The target is the copper chaperone CopZ, or possibly one domain of it. The site is a face of strands and loops bordered by a helix, mixing hydrophobic and acidic side chains and including both chain ends.

Target sequence: MIGIFKTNIRSHQEKQAMIQAITSSFTVASCHVDLDDCDRVLRIGDLQVAENIIIDFVQKQGFLCEVLE

Starting minibinder, 93 residues: NNHNHQDLAQMSREERIERAKRYAVAHVKRLKKGGTTFGTAIMAYLKIKELAPGIDIYDLVKEAREQGLISEEDEQILIRIFKEVEEELRKQQ

Predicted starting complex, target first:
Amino acid sequence: MIGIFKTNIRSHQEKQAMIQAITSSFTVASCHVDLDDCDRVLRIGDLQVAENIIIDFVQKQGFLCEVLE
Amino acid sequence: NNHNHQDLAQMSREERIERAKRYAVAHVKRLKKGGTTFGTAIMAYLKIKELAPGIDIYDLVKEAREQGLISEEDEQILIRIFKEVEEELRKQQ
């Protein structure tokens, strides 16, 4: 499924670290953090786990995360 | 202990449609603020279609307007951006 999340990821370093953490922990087709978006959107293609699992994972890394809806 | 972030396979058709409308409403609010990107618009479009398979996205947007969730102006904004998304997706083939 497609995952779209609001975050407070702010820097390219934080973005790259988050992408690496997600792609290392989950099977996904794509993972991108849109730093140009006002909500610093995390976009995940072909997500195979429930959205709350991603939310908890991102929050454990020290960032805000919720479904963009 | 269910909540709004359950797996798609566990949602009813009505819950999926309601979530799809919430994505559309949230997206147009962010478009009006001028704070989103076309990449996020593509993903929002695709998420709405994933939640509501077999439903015309433009019928879904019209229903949201009829229910008072968005204005007629918001409806036209969504139609315009979703048409742009569809054009971009066609180019990628």

All structures and outcomes here are computed predictions, with no assay behind them. Each trial edits the best design so far, the template, and is compared with it. Edited residues are always the binder's, and the partners they touch are the target's.

Trial 1 is H5W/T36Y/K47F/E50F. His5 rests on Ile55 and Val67, Thr36 hydrogen-bonds to Asp37, Lys47 contacts Ile2 and Ile4 and pairs with Glu51, and Glu50 touches Met1 and the Ile2 backbone. The variant scores far below the template. It has no reliable pose, so no single aromatic can be blamed.

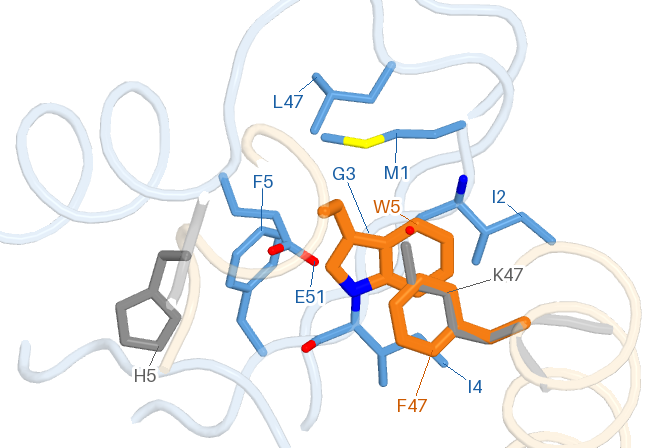
H5W and K47F laid onto the earlier pose near target Ile2, Ile4 and Glu51, with old side chains gray, new ones orange and target residues blue. Dashes in these pictures mark polar contacts in a single prediction; the description keeps to bonds found in a majority of the models.

Trial 2 is M43W, in the second helix, where methionine lies against the target's Ile2, Ile4 and Arg43. The predicted gain is large, and this becomes the template. Tryptophan keeps Ile2 and Arg43 and reaches Ile44 and Gly45, while the binder's Thr37 and Thr40 pick up contacts with Asp37. The broad indole probably covers the strand surface better than a thin, flexible methionine.

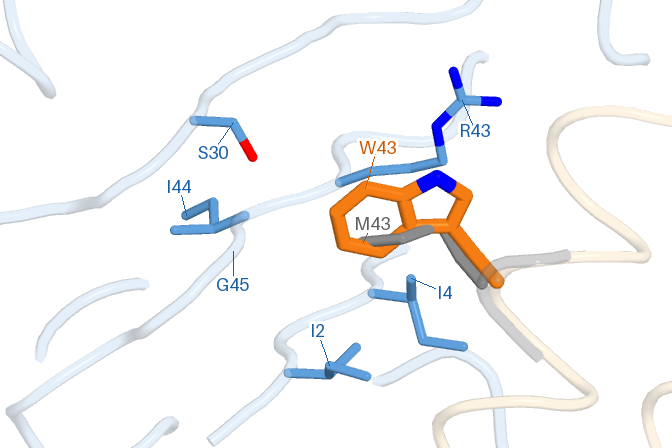
M43W among target Ile2, Ile4, Arg43, Ile44 and Gly45.

Trial 3, R19Y, replaces a first-helix arginine that forms salt bridges with Glu51 and Glu69. It is predicted to destabilize the complex greatly. No dependable pose emerges, but a neutral ring is plausibly a poor substitute for a cation between carboxylates.

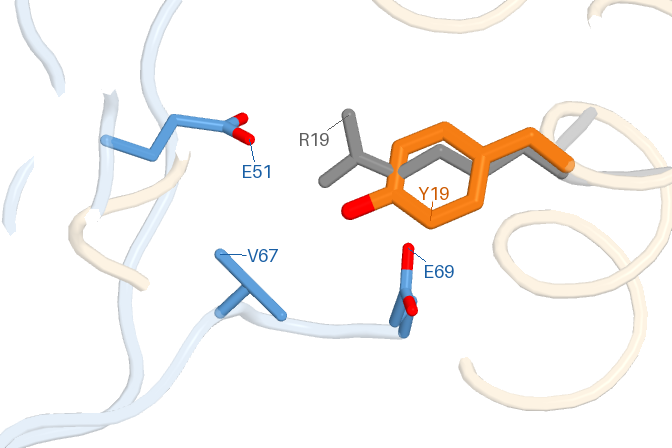
R19Y laid onto the earlier pose near target Glu51, Val67 and Glu69.

In trial 4, A26T/T36H, the alanine sits against Glu69 and the loop threonine hydrogen-bonds to Asp37. The result is a large predicted loss. Thr26 adds Leu68 and a hydrogen bond to the Glu69 backbone, but His36 only grazes the target, and the binder's His5 leaves Asn52 and Ile55. Crowding at 26 or the missing bond at 36 could be responsible.

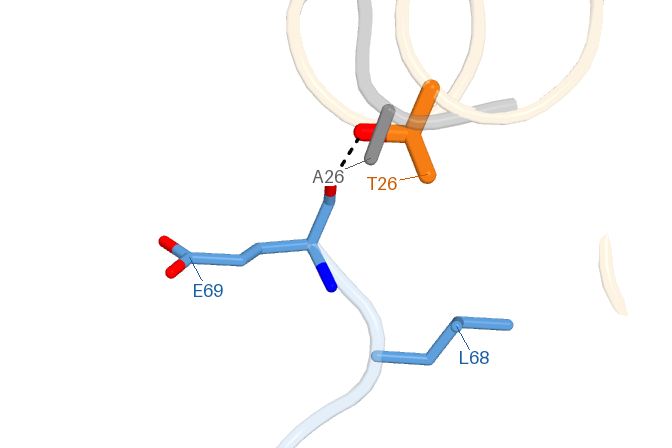
A26T beside target Leu68 and Glu69.

Trial 5, N1H/L46M, changes an asparagine with no lasting contact and a second-helix leucine that brushes Ile2. It scores far below the template. The pose is uncertain, and the sparse original contacts do not explain the drop.

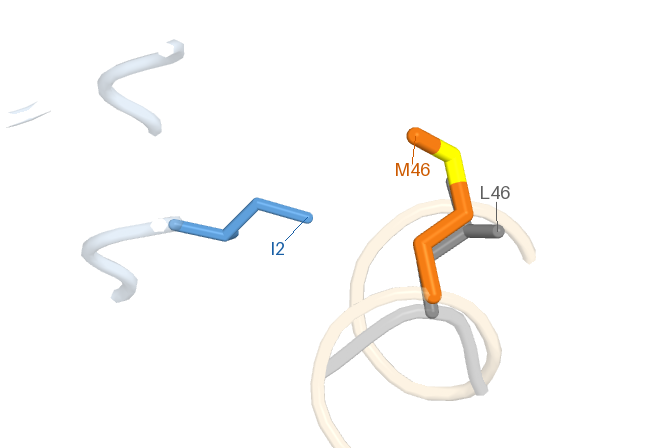
L46M near target Ile2.

Trial 6 is T37R/W43L. The loop threonine hydrogen-bonds to Asp34 and Asp37 and touches Asp36, while the tryptophan covers Ile2 and Arg43 through Gly45. A much weaker binder is expected, and the model cannot place it with confidence. Arginine may be too long for the threonine's close fit, or leucine too small to replace the indole.

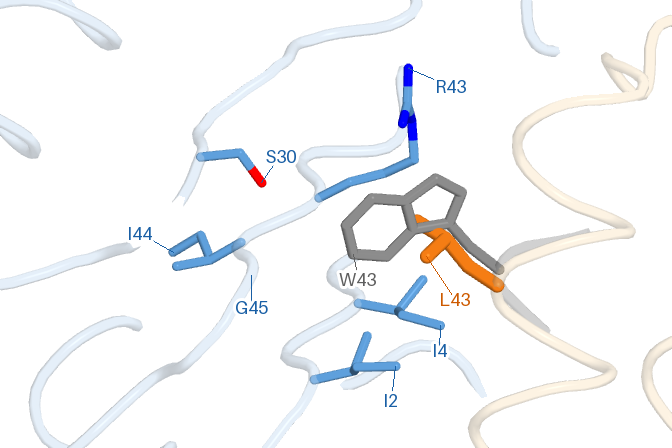
W43L with target Ile2, Arg43, Ile44 and Gly45.

Trial 7, R19N/E50F, alters the arginine bridging Glu51 and Glu69 and the glutamate touching Met1 and Ile2. The predicted loss is large. Asn19 makes no lasting contact, Phe50 keeps only Met1, and the binder's His5 comes off Ile55 and Val67. Given trial 3, the missing charge at 19 is a likely contributor.

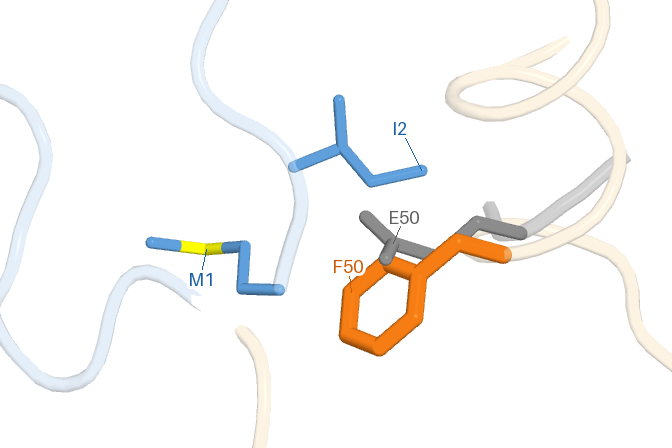
E50F beside target Met1 and Ile2.

Trial 8 tries A26L alone, at the alanine facing Glu69. This scores far below the template. Leucine reaches Leu68 as well, yet the binder's Arg22 loses its Glu69 salt bridge and His5 leaves Asn52 and Ile55. As with threonine, extra bulk here seems to disturb contacts worth more than those it adds.

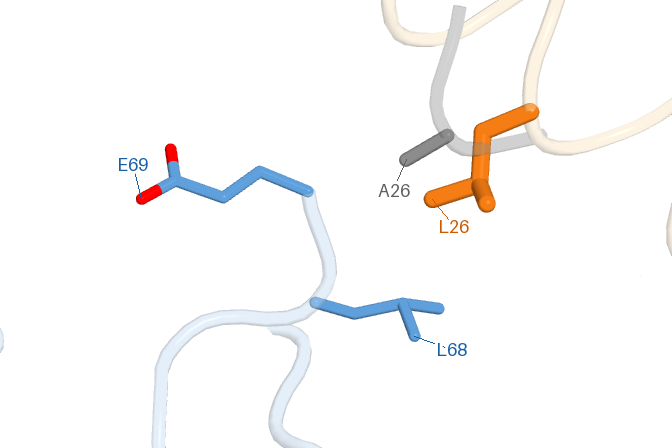
A26L against target Leu68 and Glu69.

Trial 9 is N1H/H5V/G35Q/W43L. Asn1 has no regular partner, His5 touches Glu51, Asn52, Ile55 and Val67, Gly35 makes a backbone hydrogen bond with Cys38, and Trp43 spans Ile2 and Arg43 through Gly45. The set is predicted to destabilize the complex substantially. Gln35 keeps the backbone bond, but Val5 disengages, Leu43 holds only Arg43, and the binder's Lys47 loses its salt bridge. Shrinking both rings probably gives up too much buried surface.

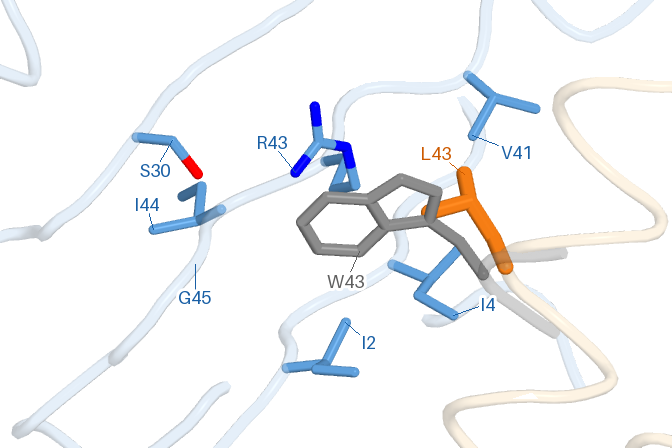
W43L with target Ile2, Val41, Arg43 and Ile44.

Trial 10, R30K, swaps a first-helix arginine that pairs with Asp37 and Asp39 and leans on Leu68. A large predicted loss follows, with no trustworthy pose. Since the charge is unchanged, the reach and forked hydrogen bonding of the guanidinium group probably matter.

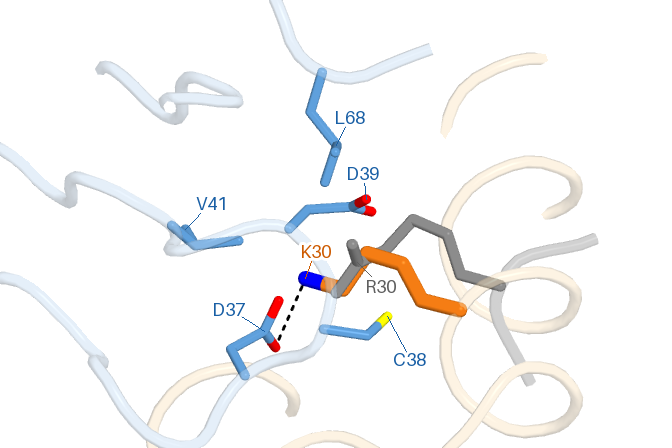
R30K near target Asp37, Asp39 and Leu68.

Trial 11, H5Y/D7S, edits the N-terminal loop, where His5 lies on Glu51, Asn52, Ile55 and Val67 and Asp7 has no steady partner. It scores above the template and replaces it. Tyrosine keeps the same partners and Ser7 stays free, although the binder's Thr40 loses several contacts. The larger ring may cover Ile55 and Val67 better, or shedding a negative charge may suit this acidic target.

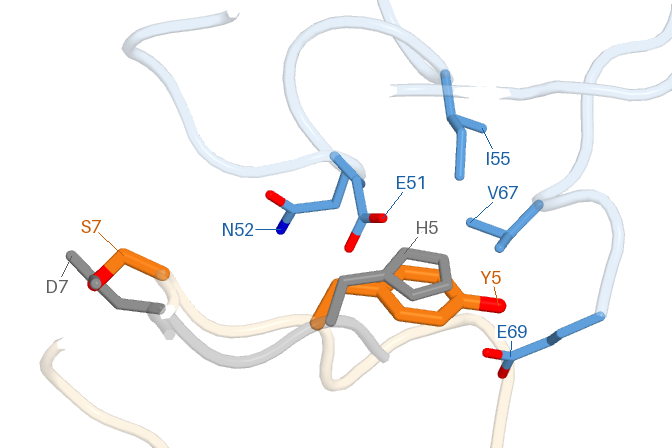
H5Y and D7S with target Glu51, Asn52, Ile55 and Val67.

Trial 12 is Y23L/T36V/E50G/A64L. Tyr23 touches Ile4 and Val67 through Glu69 and hydrogen-bonds to Glu51. Thr36 bonds to Asp37, Glu50 contacts Met1 and Ile2, and Ala64 in the third helix has no partner. The combination is expected to be a stronger binder, and all four edits are carried forward.

Leu23 keeps only Leu68, Val36 skims the target, and Gly50 and Leu64 make no steady contact. Meanwhile the binder's Tyr5 gains a hydrogen bond to Glu69, and Thr40 regains one to Asp34. A smaller residue at 23 may let Tyr5 settle, and removing Glu50 may ease repulsion, but no edit is isolated.

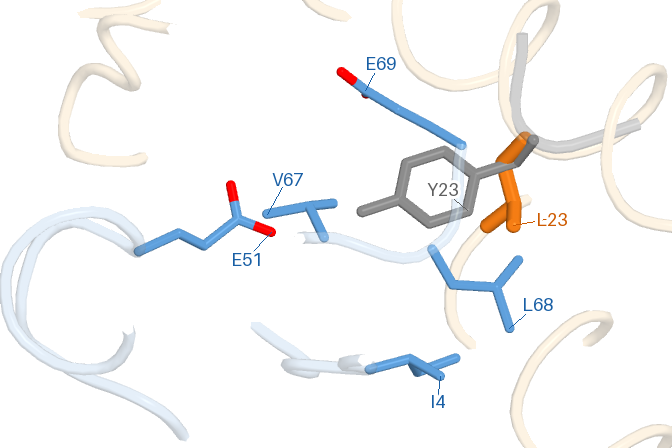
Y23L with target Ile4, Glu51, Val67, Leu68 and Glu69.

In trial 13, N4Y/K47Y, the asparagine grazes Asn52, and the lysine lies along Ile2 and Ile4 while pairing with Glu51. The variant scores far below the template. Tyr4 finds no partner, while Tyr47 keeps both isoleucines and hydrogen-bonds to Glu51. That neutral bond is probably worth less than the salt bridge, though N4Y may contribute.

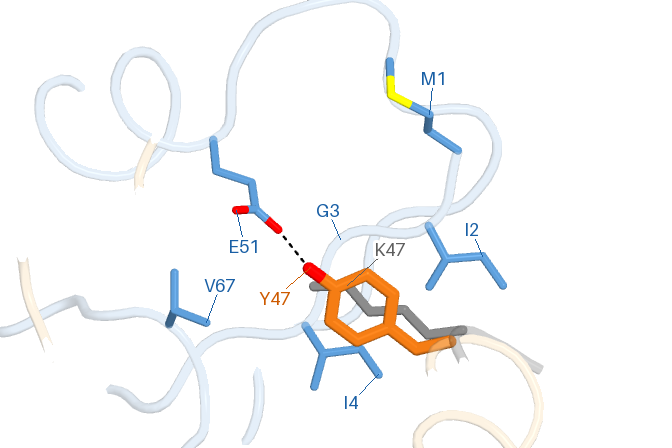
K47Y beside target Ile2, Ile4 and Glu51.

Trial 14, R22Q/G39S, changes a first-helix arginine paired with Glu69 and a second-helix glycine just touching the target's Arg43. The predicted loss is large, and the pose is unresolved. Either the lost charge or crowding by serine could be the cause.

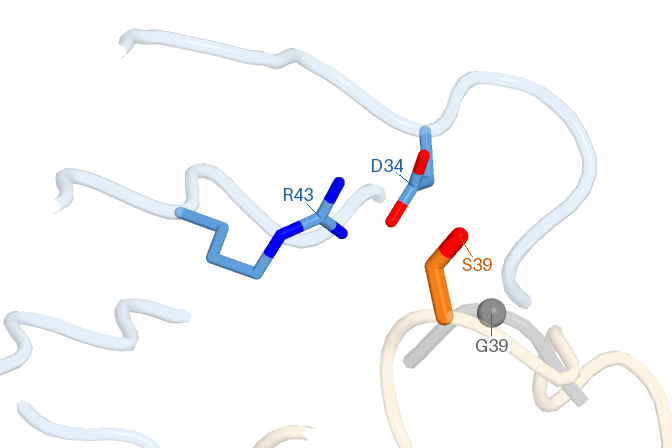
G39S near target Asp34 and Arg43.

Trial 15 applies R22Q alone to that partner of Glu69. It is predicted to destabilize the complex severely. Glutamine makes no lasting contact, and the binder's Tyr5 and Arg19 also lose their bonds to Glu69, suggesting that Arg22 holds the target's C-terminus in place for them. This edit could account for trial 14, leaving the effect of G39S unknown.

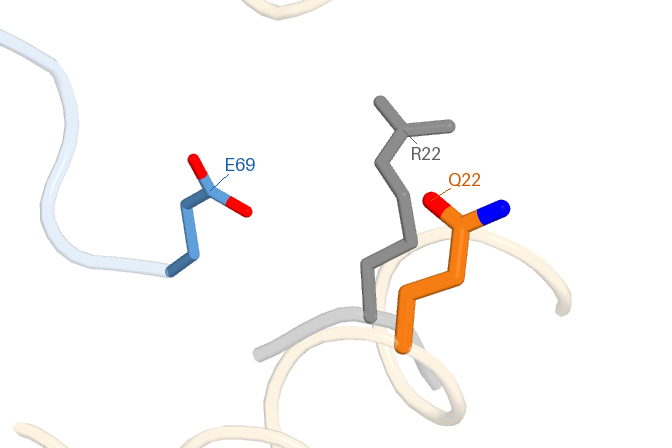
R22Q beside target Glu69.

Trial 16 is N1G/L8H/R30E/V36S. Asn1 brushes Ile55, Leu8 rests on Met1, Arg30 pairs with Asp37 and Asp39, and Val36 skims Asp37 and Cys38. Predicted binding is much weaker, with no settled pose. Glutamate facing the aspartates is the likeliest cause, though the other edits may add to it.

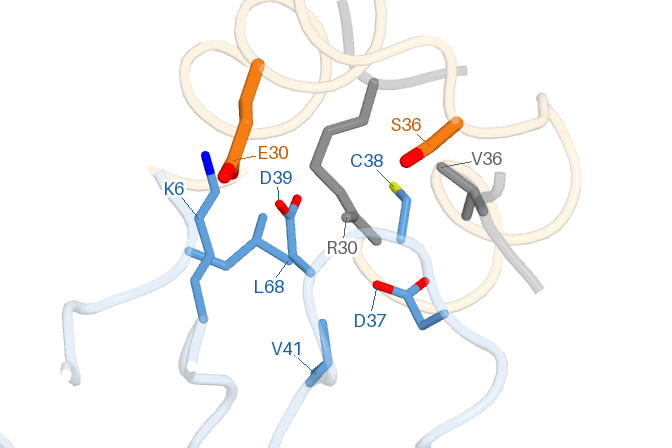
R30E and V36S laid onto the earlier pose near target Asp37, Cys38 and Asp39.

Trial 17, Q6M/L8M, edits a glutamine that grazes Ala50 and the leucine on Met1. It scores about level with the template, which stays. The methionines make the same contacts, so these loop positions appear fairly tolerant.

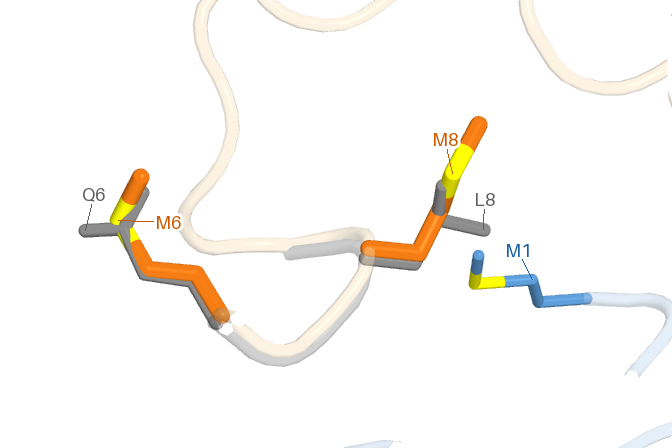
L8M and Q6M with target Met1.

Trial 18 is L23I/R30A. Both original residues touch Leu68, and the arginine also pairs with Asp37 and Asp39. A far weaker binder is expected. Ile23 shifts to Glu69 and Ala30 has no steady partner. New hydrogen bonds from the binder's Thr40 and Lys47 apparently cannot offset the lost salt bridges, although isoleucine may share the blame.

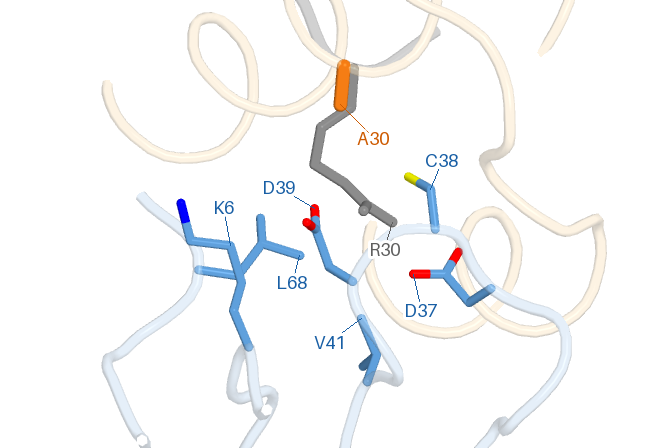
R30A near target Asp37, Asp39 and Leu68.

Trial 19, H3N/Q6I, changes a histidine lightly touching Asn52 and Glu69 and the glutamine by Ala50. The prediction is essentially unchanged, and the template is kept. Both new residues remain marginal, which probably explains the indifference.

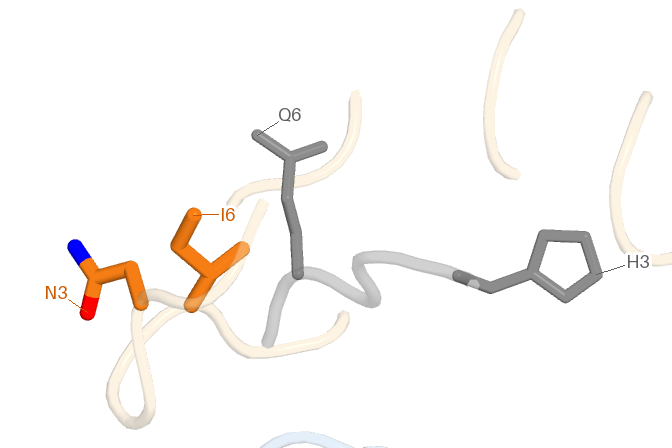
Q6I and H3N, with the old binder laid onto the new pose and no target residue close enough to draw.

The best design comes from trial 12 and carries H5Y/D7S/Y23L/T36V/M43W/E50G/A64L. It scores far above the start and has a confident predicted interface.

Final sequence: NNHNYQSLAQMSREERIERAKRLAVAHVKRLKKGGVTFGTAIWAYLKIKGLAPGIDIYDLVKELREQGLISEEDEQILIRIFKEVEEELRKQQ

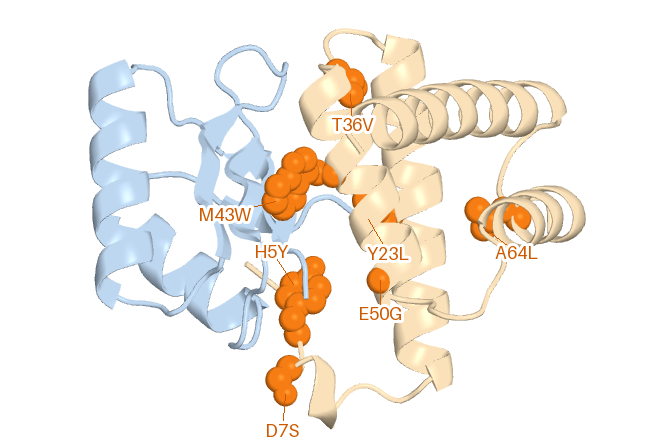
The final complex, with the target pale blue, the binder pale orange and side chains that differ from the start as orange spheres.

For this target, the predictions favor cations facing the acidic residues: binder Arg19 at Glu51 and Glu69, Arg22 at Glu69, and Arg30 at Asp37 and Asp39, where even lysine falls short. Binder Lys47 at Glu51 also looks worth keeping, though it is never edited alone. They favor tryptophan at binder position 43, over the target's Ile2 and Arg43 through Gly45, and, less certainly, tyrosine at 5, over Ile55 and Val67.

Binder position 26 does best as a small alanine. The binder's Gly35, Thr37 and Thr40 supply hydrogen bonds around the target's Asp34 to Cys38, though their individual worth is untested, and positions 3, 6 and 8 tolerate some change. The predictions argue against neutralizing or reversing the cations, shrinking the rings at 5 and 43, and adding bulk at 26.